A phenylalanine on a loop of the target, a non-specific serine/threonine protein kinase from a flatworm, lies against the second helix of a 64-residue minibinder. Nearby, the binder's first helix crosses the target's surface, and its short strand pairs with a target strand. All structures and binding outcomes here come from computation, not from experiment.

Target sequence: MFMKFNTCREARSVIEQIALSLAAAESALQFEHRDLHWHNVLVRPTRQSKLRYRVGGVSYAVFTEGIQVTIIDFTVSRLCHEGNIVYVDMSESPEIFECEGDYQFDIYRIMRENNGNDWRPFHPSSNLYWLHYLMGKLLNETSYPRRDPDSQPVESELRALYDMVLAGDYNSATQLVSSSFYFDSCRIG

Starting binder: RELIFEFDSNGGSPTPEEVLEMLDEIAEAVEEAAEENGETSPFFKSLIDYLDFLEEKVEEEMEQ

Each round makes substitutions in the template, the best binder so far.

## Round 1: L3I + F44Y

Binder L3 grazes target V86 to V88, while binder F44 rests on the target's helical A24 and A25. Predicted affinity holds steady, and the template stays. I3 remains peripheral and Y44 makes only light contact, so the added hydroxyl seems to offer this nonpolar patch nothing.

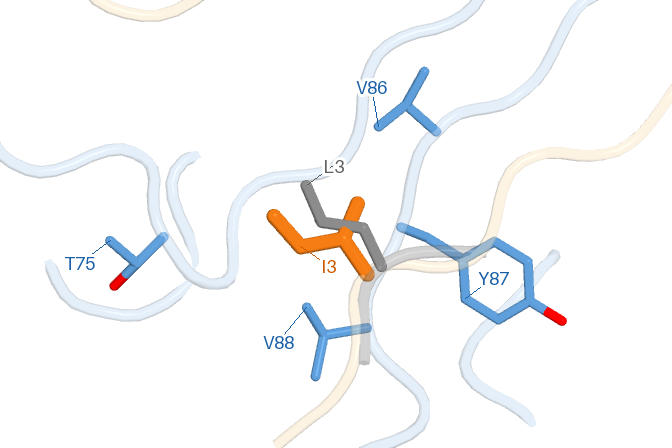
L3I beside target T75, V86, Y87 and V88, with the old side chain gray, the new one orange and the target's residues blue. Here and below, any dashes link polar atoms that lie close in one sampled model; only those that persist from model to model count as bonds in the text.

## Round 2: E25D + S46A

In the binder's first helix, E25 hydrogen-bonds to target N84. In its second, S46 bonds to the target's I71 backbone and touches F74. The score barely moves, so neither substitution is kept. Both hydrogen bonds disappear while A46 still meets F74, suggesting that these bonds are dispensable.

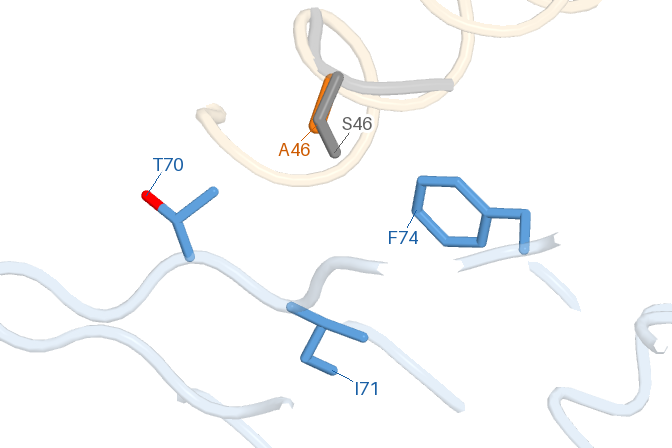
S46A with target T70, I71 and F74.

## Round 3: L3K + F43K

Binder L3 is marginal to the interface, whereas F43 nestles among target S21, A25, F31, I71 and F74. Predicted affinity falls sharply, and no reliable pose emerges. Burying a lysine's charge in that largely hydrophobic pocket is the likely cause, although L3K is not tested separately.

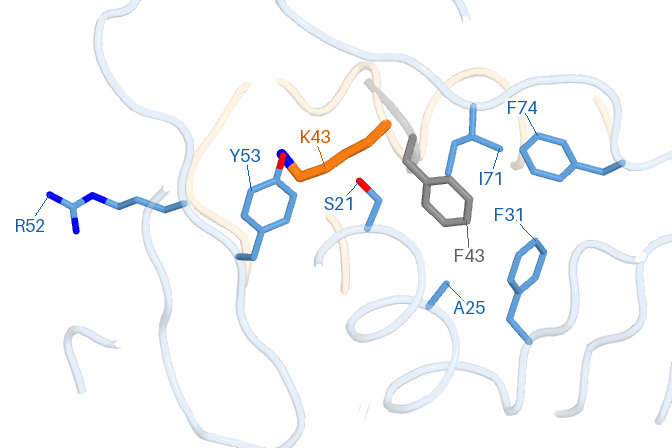
F43K with target residues including A25, F31, I71 and F74.

## Round 4: E6R + A29T + E36D + N37I

The binder's strand residue E6 pairs with the target's I85 backbone and forms a salt bridge with R120. Binder A29 touches target H81, E36 and N37 lie against target R54, and N37 also bonds to its backbone.

The variant is far inferior by the score. R6 now pairs with target Y87 and reaches E92, T29 bonds to H81, and D36 stays on R54. I37, lacking an amide, loses the bond to R54. That may hurt, but the blame cannot be assigned to one substitution.

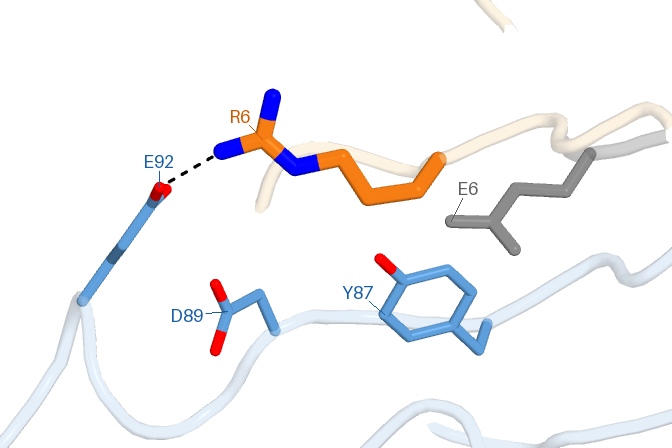
E6R with target Y87, D89 and E92, the old binder laid onto the new pose.

## Round 5: R1M + F7K + V30S + L47K

Binder R1 touches target V76 and V88, F7 meets N84, and the helical V30 and L47 cover target L29 and F74, respectively. This set is expected to reduce affinity greatly, and it yields no dependable pose. Replacing hydrophobic side chains with polar ones plausibly disrupts the interface, the binder's own core, or both.

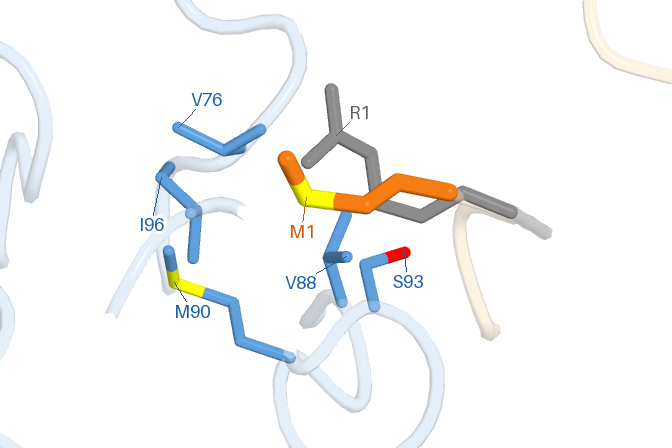
R1M with target V76, V88, M90, S93 and I96.

## Round 6: E6K + T40S

Binder E6 is salt-bridged to target R120, and the loop residue T40 touches target Q48 and bonds to Q68 through its backbone. Predicted affinity rises, and this becomes the template.

S40 retains the Q68 bond. K6 pairs with the target's Y87 backbone, lies against D89 and forms a salt bridge with E92, implying a shift in strand register. A positive charge seems to suit this acidic patch. However, R6 made similar contacts in round 4, so they alone do not guarantee a gain.

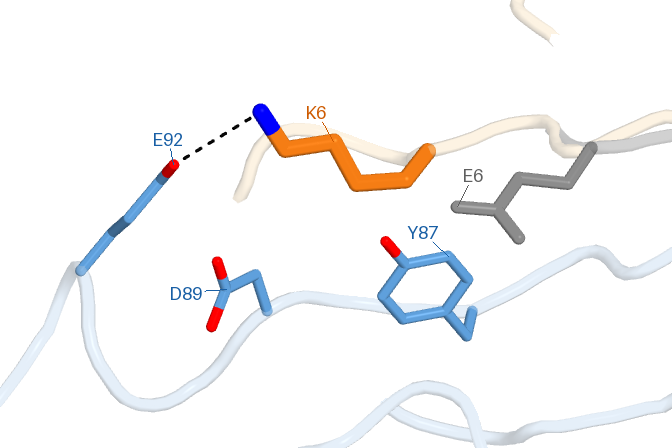
E6K with target Y87, D89 and E92, the old binder laid onto the new pose.

## Round 7: E25W + Y50R

Binder E25 bonds to target N84, while Y50 covers target F74 and T75 and bonds to the F74 backbone. Predicted affinity is essentially unchanged, and the template stands. W25 only brushes the target, and R50 still lies on F74, perhaps because its long aliphatic stem partly replaces the ring.

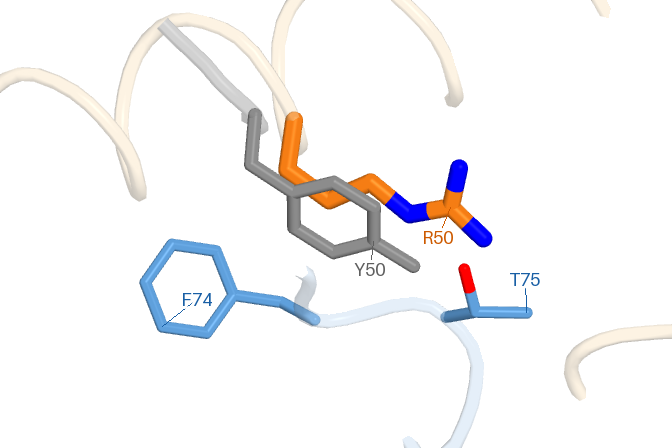
Y50R with target F74 and T75.

## Round 8: F5T + N10H + M22E + N37D

Binder F5 touches target T75 and V88, N10 pairs with G83, M22 rests on N84 and I85, and N37 bonds to the R54 backbone. The variant is level with the template by the score and is set aside. T5 and E22 make less contact, but H10 and D37 preserve the bonds to the target's backbone, which may explain the tolerance.

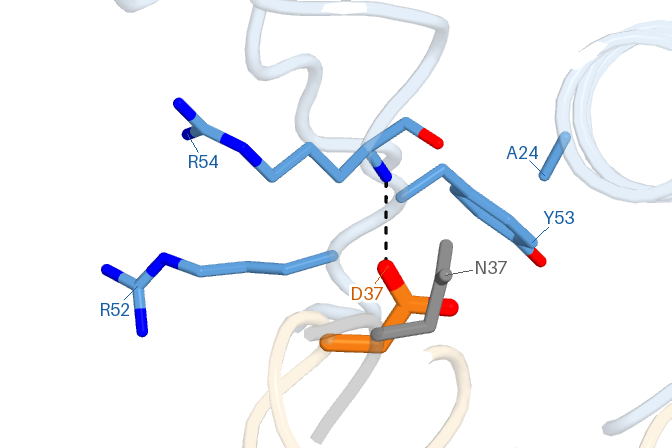
N37D with target A24, R52, Y53 and R54.

## Round 9: E2K + F7V + N37Q + P42S

Binder E2 has no stable partner, F7 now touches target V86, N37 bonds to the R54 backbone, and P42 sits on target Q68 and T70. Together these substitutions are expected to enhance affinity, and all enter the template.

K2 stays free, V7 keeps V86, and Q37 retains the R54 bond. S42 hydrogen-bonds to target T70, which proline's side chain cannot do, and binder K6 adds a salt bridge to target D89. Either could help, though neither is isolated.

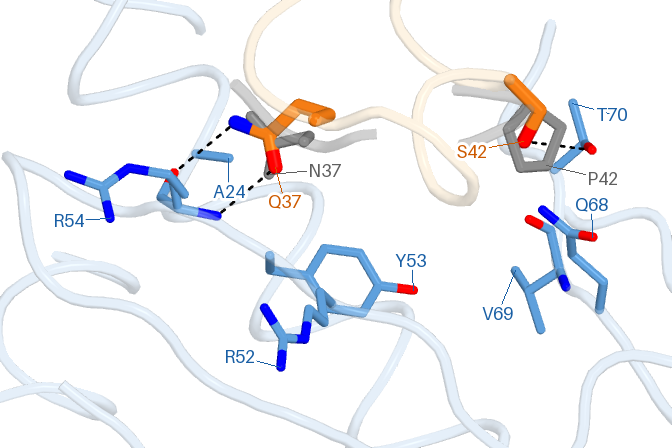
N37Q and P42S with target residues including R54, Q68 and T70.

## Round 10: S9L + E39V + S40I + Y50F

Binder S9 skims target N84, and Y50 bonds to the F74 backbone. In the loop between the binder's helices, E39 engages target Q48 and Q68, while S40 now touches L51 and Y53 and bonds to the R52 backbone.

Predicted affinity falls steeply. V39 and I40 lose steady contact, L9 remains marginal, and F50 keeps its packing without the hydrogen bond. Since R50 also lacked that bond at little apparent cost, the loop is the likelier culprit: branched hydrophobic residues may not fit there.

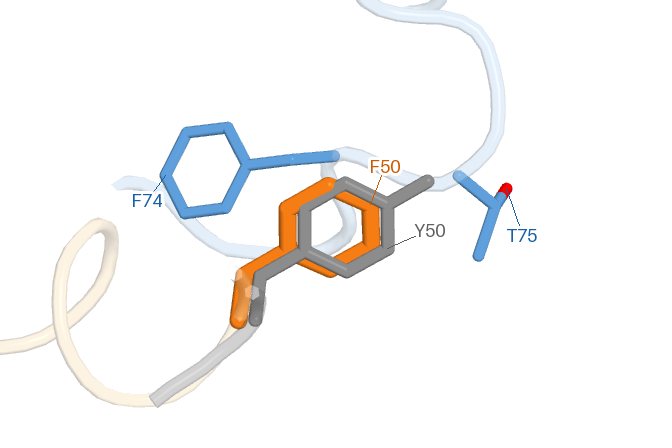
Y50F with target F74 and T75.

## Round 11: D8L + L23W

Binder D8 pairs with the target's I85 backbone and forms a salt bridge with R120, while L23 barely reaches target V86. By the score, the result is markedly inferior. L8 keeps the backbone pairing but cannot balance the arginine's charge. W23 takes over V86 from binder V7, so its bulk may also disturb the packing.

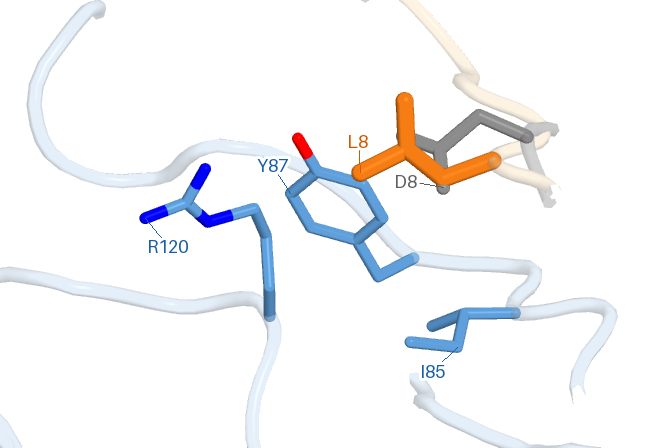
D8L with target I85, Y87 and R120.

## Round 12: I4Q + F5R + E25D + A29T

Binder I4 and F5 lightly touch target V88, E25 bonds to N84, and A29 meets H81. A large drop in predicted affinity follows. Q4 and D25 make little contact, yet R5 bonds to the target's backbone at F74, T75 and S77, and T29 bonds to H81. The contacts do not readily explain the loss. A29T also featured in round 4, making it a suspect, though an unproven one.

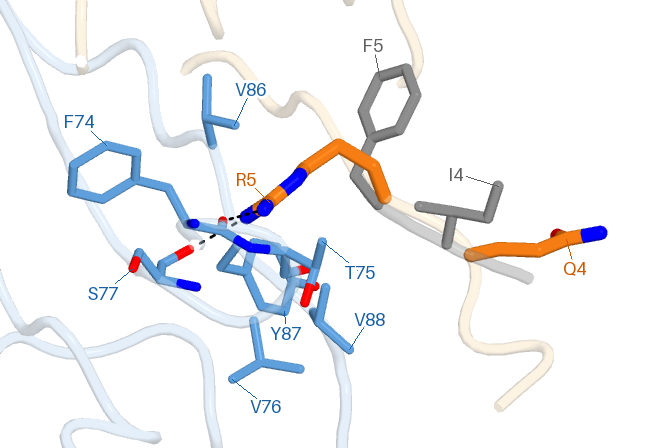
F5R and I4Q with target F74 to S77 and V86 to V88.

## Round 13: N10D + L54T

Binder N10 now only skirts target G83 and R120, and L54, in the second helix, grazes target V86. The pair is expected to reduce affinity and is dropped. D10 gains a salt bridge with R120, but T54 leaves the target, and binder L47 and Y50 lose contacts. Threonine, a poorer helix former, may loosen that helix.

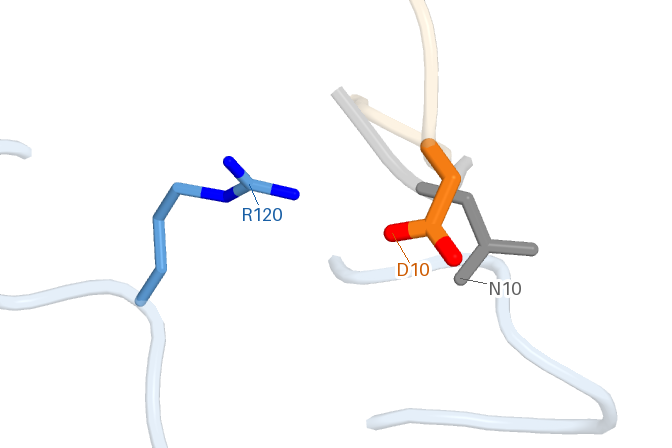
N10D with target R120.

## Round 14: M22I + A27V

In the binder's first helix, M22 rests on target N84 and A27 has no lasting target contact. The variant is superior by the score and becomes the template. I22 stays on N84 and V27 remains off the interface, while binder S9 bonds to target N84 and N10 pairs with G83 again. Altered packing within the binder may seat its strand better.

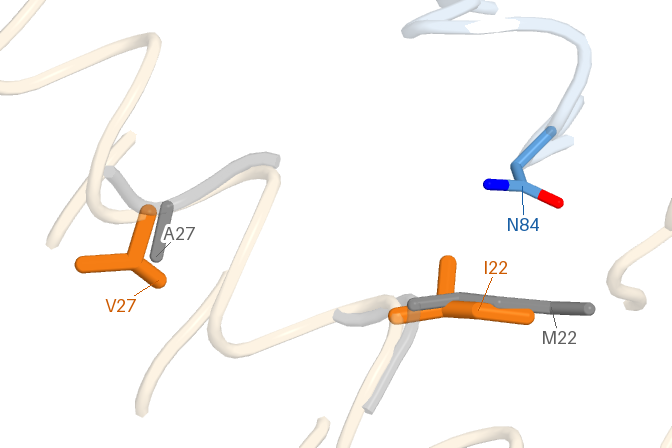
M22I and A27V with target N84.

## Round 15: I4N + D52E

Binder I4 just reaches target V88, and D52 has no regular partner. Predicted affinity stays about the same, so the template is retained. N4 and E52 are equally uninvolved, as expected of peripheral positions.

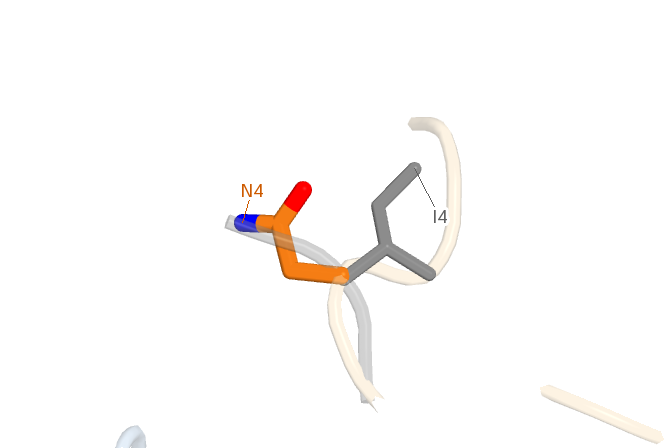
I4N, with no target residue close enough to be drawn.

## What the target wants

The best design, from round 14, carries E2K + E6K + F7V + M22I + A27V + N37Q + T40S + P42S. It has a confidently modelled interface and is far superior to the start by the score.

Final binder: RKLIFKVDSNGGSPTPEEVLEILDEIVEAVEEAAEEQGESSSFFKSLIDYLDFLEEKVEEEMEQ

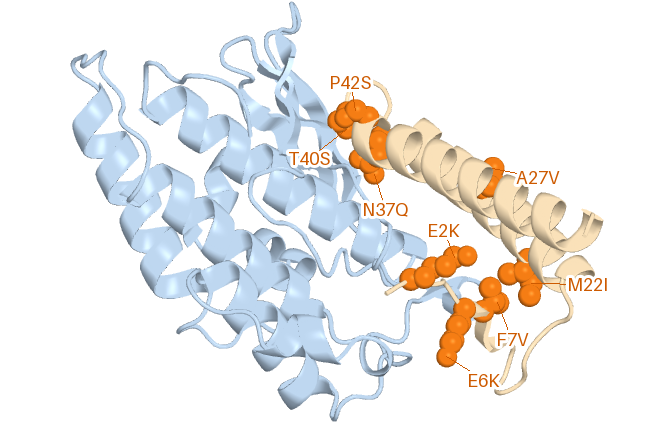
The final complex, with the target pale blue, the binder pale orange and side chains that differ from the start as orange spheres.

The predictions favor a hydrophobic center: binder F43 in the pocket lined by target F31, I71 and F74, supported by F44, V30 and L47. Along the binder's strand, they favor backbone pairing with target G83, I85 and Y87, with K6 facing target D89 and E92, and D8 facing R120. They also favor a polar side chain at binder position 37 that can bond to the target's R54 backbone, and small polar residues at 40 and 42. Binder positions 25, 46 and 50 appear more forgiving.

They disfavor lysine in the hydrophobic center, branched hydrophobic residues at binder positions 39 and 40, loss of the acid at 8, and possibly threonine at 29 or 54. Because every round combines substitutions, these preferences remain inferences, and a new hydrogen bond or salt bridge does not by itself ensure higher predicted affinity.